# Mutations in a minibinder against a cyanobacterial NUDIX protein

The target is a NUDIX domain-containing protein from Cyanophyceae, and the sequence used may represent a single domain. The site centres on the strand running from V74 to C81, with M56, R57 and I58 nearby and several basic residues around it, including K99 and R139.

Target sequence: MTTKQIRKQSKALRAALVYTRRRGTALVETPAGILLVSEDGERFSLPGGAANRNEMRIQAAIRELREETGLRAVSVQYLFCHMGGVRQRGAFLNRNHHKVFLIEAEGEPTPMQEIKAICFYQPGDSRRLSKSTRKILKRYLTLKSQEERRQSSSEAPPQ

Starting binder, 90 residues: MTKREKADAQVQEILRKFRERVEKLSPEDKIRFAIVMEAFVLDDDELSSFSDEDLDKYFAEIEPILEEALDTGDYDEALRKVREVKKRYQ

All structures and binding outcomes here come from computation, and none has been measured. Each mutant is built from, and compared with, the template, meaning the best design up to that point. Mutated positions always belong to the binder.

## E38→K

E38, in the binder's second helix, lies against target M56, R57 and K99. It forms a salt bridge with K99 and hydrogen bonds to the backbone of R57 and I58. With lysine here, the binder is predicted to bind far worse, and no reliable pose emerges. Lysine cannot accept hydrogen bonds from backbone amides, and its charge is probably repelled by R57 and K99.

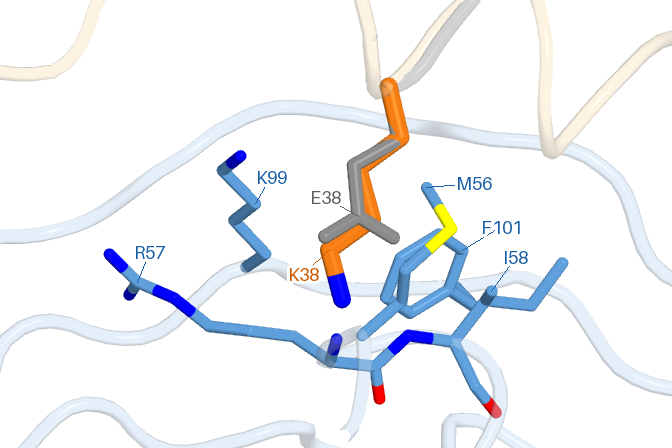
E38→K overlaid on the template's pose near target M56, R57, I58 and K99, with the old side chain gray, the new one orange and target residues blue. In every panel, a dashed line is a polar contact in that particular model; some don't hold up in repeat predictions, and the text doesn't count them.

## E38→R

Arginine replaces the same glutamate, which bonds to the target's R57–I58 backbone and K99. The modelled interface deteriorates severely, leaving the binder's placement uncertain. Arginine is also a cation and a hydrogen-bond donor, so it likely shares lysine's mismatch with this pocket.

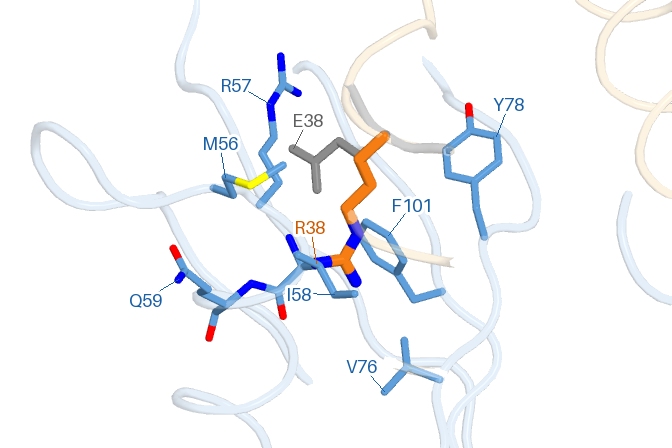
E38→R overlaid on the template's pose near target M56, R57, I58 and Y78.

## D8→E

D8, in the first helix, forms a salt bridge with target R139. The glutamate mutant is predicted to bind better and becomes the template. E8 keeps the same salt bridge, so the contacts alone do not explain the gain. The extra methylene may ease the reach to R139, and glutamate generally suits a helix better than aspartate.

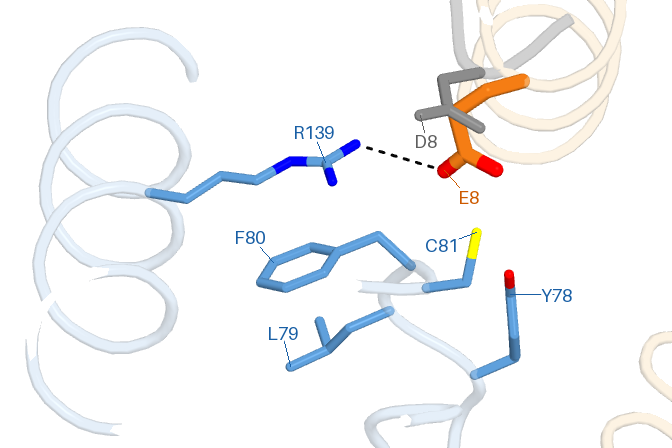
D8→E with target Y78, F80, C81 and R139.

## D44→N

In the current template, D44 of the third helix pairs with target R95. Changing it to asparagine leaves predicted binding about the same, and the template stays. N44 gives up the salt bridge and rests against target M83, suggesting that this charge pair contributes little or that the packing compensates.

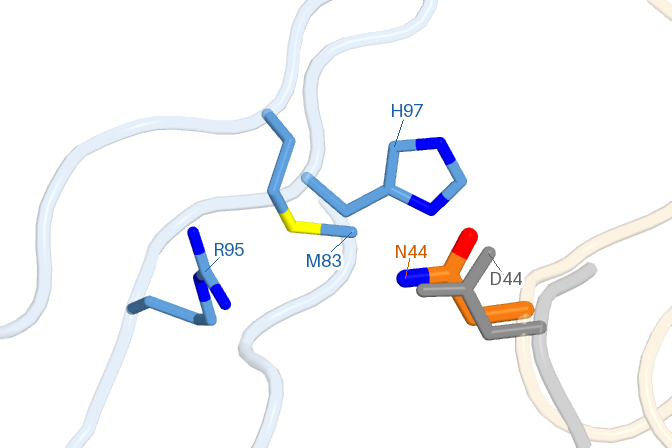
D44→N with target M83, R95 and H97.

## L15→K

L15, in the first helix, packs against target Y78. The lysine mutant is predicted to bind much worse. K15 finds no lasting partner, and the binder shifts: its P27 and I31 move against target V74, while the E8–R139 bridge and the contacts of binder V11 with Y78 and Q12 with the L79 backbone disappear. A positive charge may be hard to accommodate against this largely basic site.

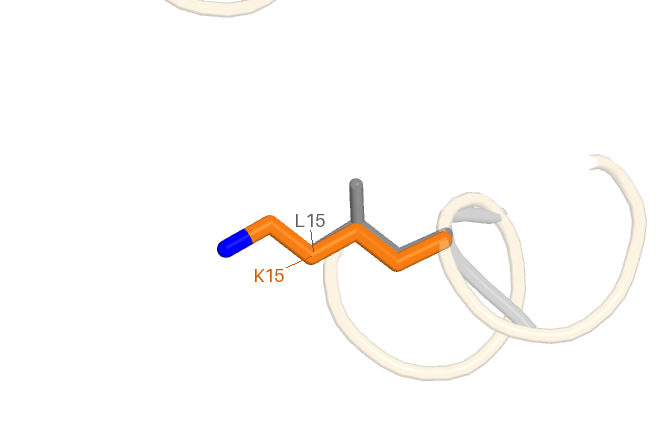
Close-up of L15→K, with the template superimposed on the mutant.

## E8→R

Arginine takes the place of E8, the partner of target R139. The modelled interface deteriorates sharply. R8 makes no steady contact, and the binder again slides toward target V74, losing its first-helix contacts with Y78 and L79. Turning an attraction to R139 into a repulsion is a plausible cause.

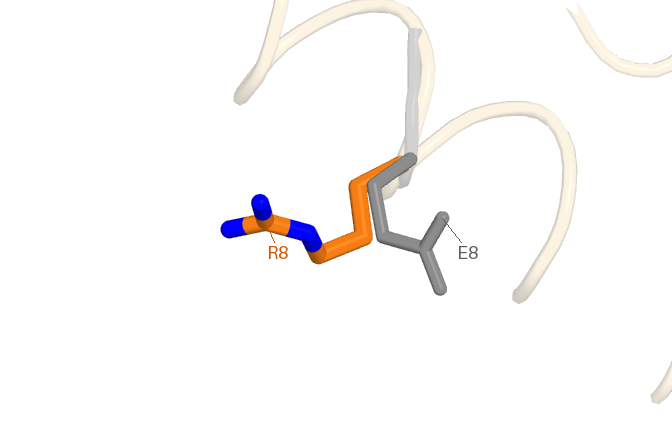
Close-up of E8→R, with the template superimposed on the mutant.

## E20→D

E20 lies in the first helix and has no persistent contact with the target. Shortening it to aspartate makes no appreciable difference to predicted binding, and the mutation is not kept. D20 is equally unengaged, as might be expected for a conservative change outside the contact surface.

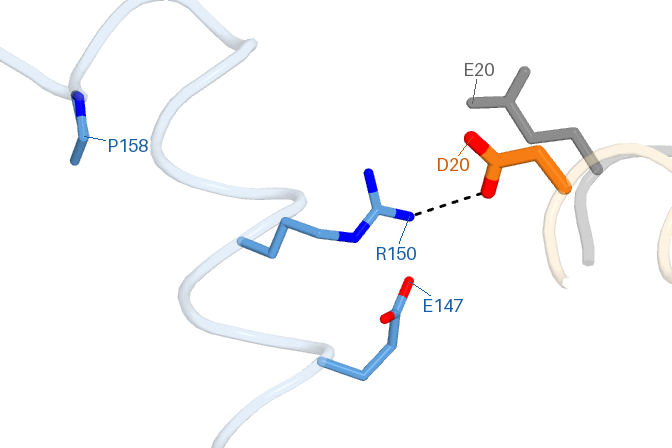
E20→D with target E147, R150 and P158.

## E8→K

This mutant puts lysine where E8 bridges to target R139. It is predicted to bind far worse. K8 has no stable partner, and the pose shifts as it does with arginine, releasing Y78 and L79. The agreement suggests that positive charge, more than side-chain shape, is the problem for both.

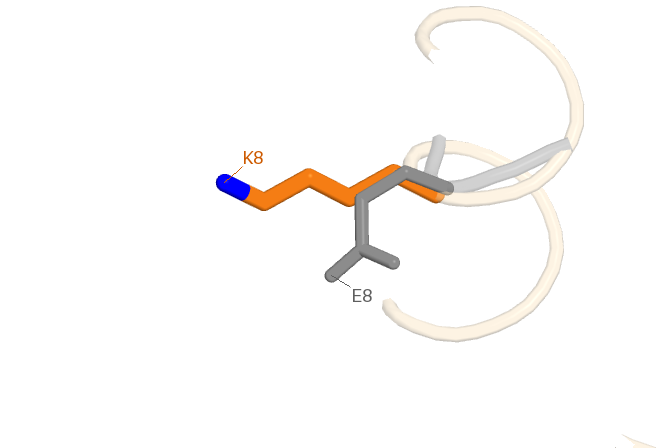
Close-up of E8→K, with the template superimposed on the mutant.

## E38→R

Arginine at position 38 is now tested in the template carrying E8, where E38 still bonds to target R57, I58 and K99. Predicted binding is again much worse, with no dependable pose. The improvement at position 8 apparently cannot offset a cation in this pocket.

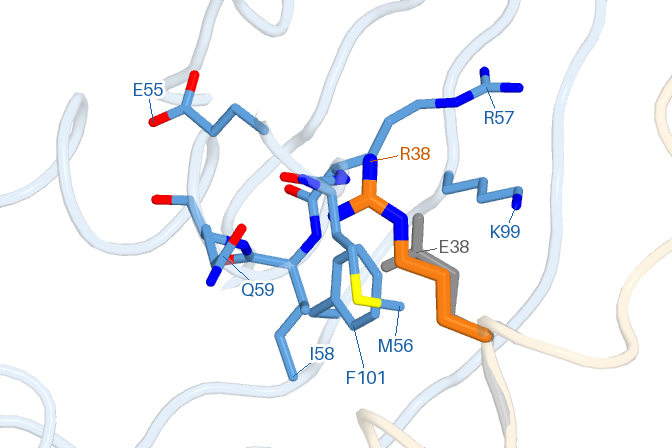
E38→R overlaid on the template's pose near target M56, R57, I58 and K99.

## K30→L

K30, in the second helix, lies against target S75. With leucine, the modelled interface deteriorates greatly, and the binder cannot be placed with confidence. The modest original contact does not explain so large an effect. Lysine's flexibility or polar tip may matter beside this polar stretch of strand.

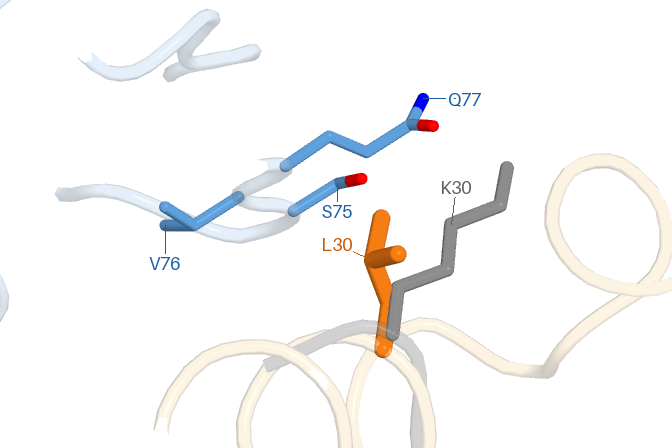
K30→L overlaid on the template's pose near target S75, V76 and Q77.

## E8→Q

Glutamine replaces E8, keeping its length but removing the charge that pairs with target R139. The mutant is predicted to bind far worse. Q8 holds no steady contact, and the binder moves toward V74 and loses its hold on Y78 and L79. In this template, the salt bridge may help keep the first helix in place.

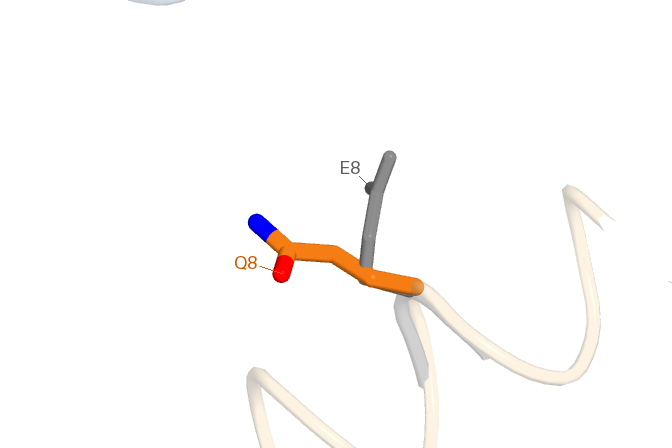
Close-up of E8→Q, with the template superimposed on the mutant.

## V41→T

V41 sits in the loop after the second helix and packs against target Y78. With threonine, the modelled interface improves, and this mutant becomes the template. T41 retains the Y78 contact and adds a hydrogen bond to target K99, while binder E38 loses its salt bridge to that lysine. Threonine probably succeeds by preserving valine's branched shape while offering K99 a hydroxyl.

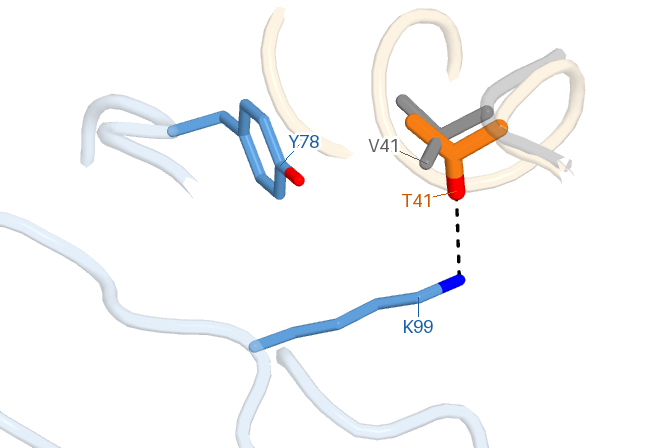
V41→T with target Y78 and K99.

## K30→F

In the new template, K30 rests against target Q77. The phenylalanine mutant is predicted to bind much worse and yields no trustworthy pose. Both hydrophobic replacements thus fare poorly, consistent with a preference for a flexible, polar side chain, although the mechanism remains unclear.

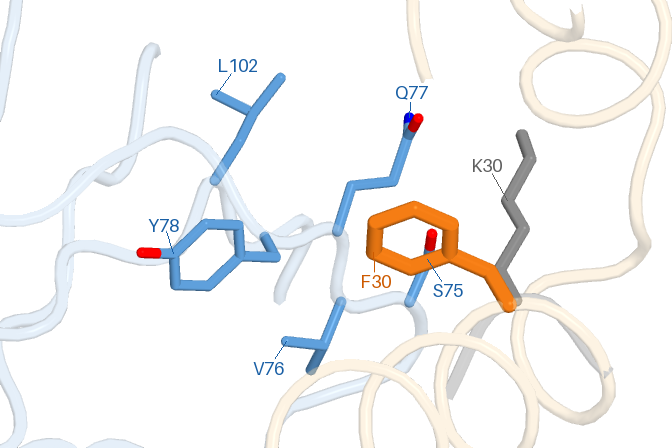
K30→F overlaid on the template's pose near target S75, V76, Q77 and Y78.

## I31→N

I31, in the second helix, packs against target S75 and V76. Asparagine leaves predicted binding essentially unchanged and is not carried forward. N31 keeps both contacts and hydrogen bonds to the backbone of V74 and V76, while binder E8 gains a contact with target C81. The new bonds may merely repay the cost of burying a polar group.

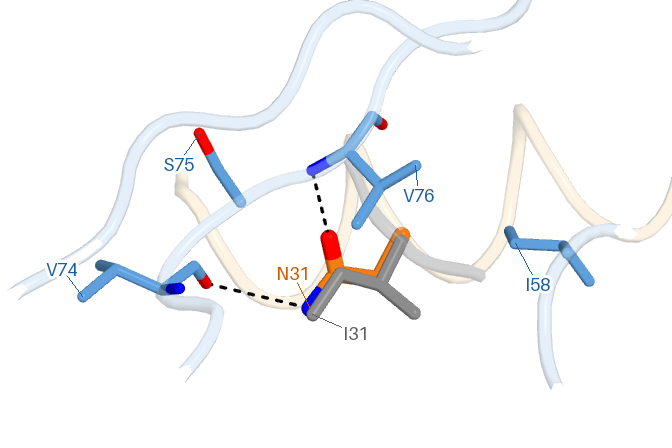
I31→N with target I58, V74, S75 and V76.

## I31→F

Phenylalanine replaces the same isoleucine beside target S75 and V76. The modelled interface is about as good as before, so the template stands. F31 reaches target I58 and I62 instead, while binder V22, P27 and A34 lose their contacts with Q77, S75 and V76, respectively. The hydrophobic gain seems to be offset by looser packing along the strand.

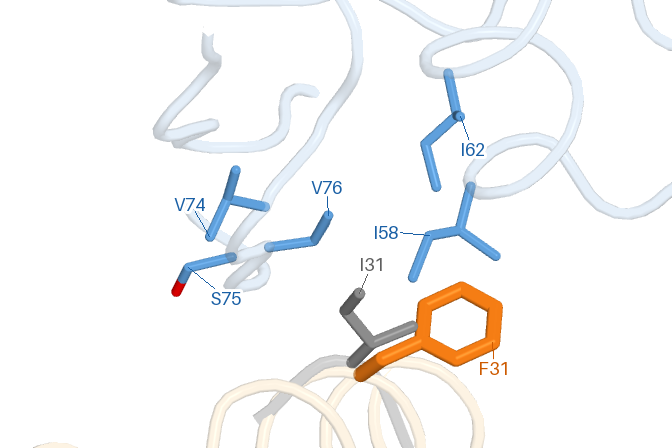
I31→F with target I58, I62, S75 and V76.

## L15→E

Glutamate replaces L15, which packs against target Y78. Predicted binding holds about level, and the mutation is not adopted. E15 lies against target Q77, which loses its contacts with binder V22 and E23. Elsewhere, binder R4 and E8 meet target C81 and F80, and binder R16 pairs with target E147. Leucine is therefore replaceable, and charge may explain why glutamate is tolerated where lysine is not, though the templates also differ.

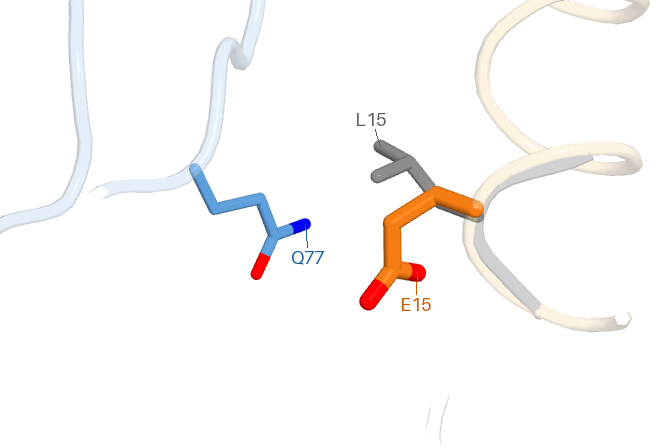
L15→E with target Q77, with the template superimposed on the mutant.

## E8→N

Asparagine replaces E8, again removing the charge that pairs with target R139. The mutant is predicted to bind about as well as the template, which is retained. N8 only grazes target C81, and binder V22 loses its contact with Q77. The contacts do not explain the contrast with glutamine. T41 may make the salt bridge less necessary, but the two amides are never compared in the same template.

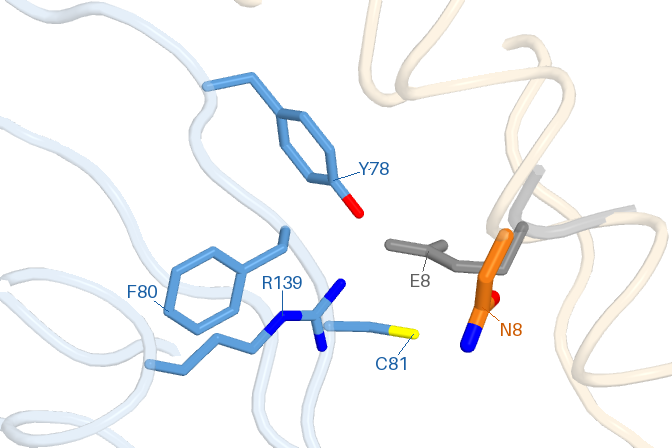
E8→N with target Y78, F80, C81 and R139.

## Final design: D8→E + V41→T

The best design carries these two mutations. It is predicted to bind far better than the starting binder, and its interface is modelled with confidence.

Final binder: MTKREKAEAQVQEILRKFRERVEKLSPEDKIRFAIVMEAFTLDDDELSSFSDEDLDKYFAEIEPILEEALDTGDYDEALRKVREVKKRYQ

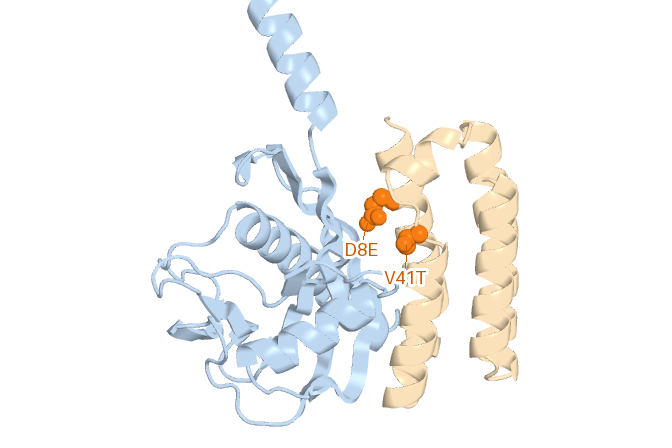
The final complex, with the target pale blue, the binder pale orange and the side chains of D8→E + V41→T as orange spheres.

## What the target wants from a binder

The predictions favor a binder that covers the target's central strand and meets the surrounding basic residues with acidic or hydrogen-bond-accepting groups. Binder V11, L15, M37 and T41 gather around target Y78, A34 lies against V76 and Q77, and I35 covers M56 and I58. Binder Q12 bonds to the L79 backbone, D43 pairs with target R22, R57 and K99, and R19 pairs with target E147. Of these binder positions, only 15 and 41 are tested by mutation.

The favored side chains are glutamate at 38 for the target's R57–I58 backbone, threonine at 41 for Y78 and K99, and lysine at 30 beside the strand. Glutamate at 8 suits R139, although asparagine does about as well once T41 is present. Position 31 accepts isoleucine, asparagine or phenylalanine, position 15 accepts leucine or glutamate, and conservative changes at 20 and 44 matter little. The predictions argue against positive charge at 8, 15 and 38, against leucine or phenylalanine at 30, and against glutamine at 8, at least without T41.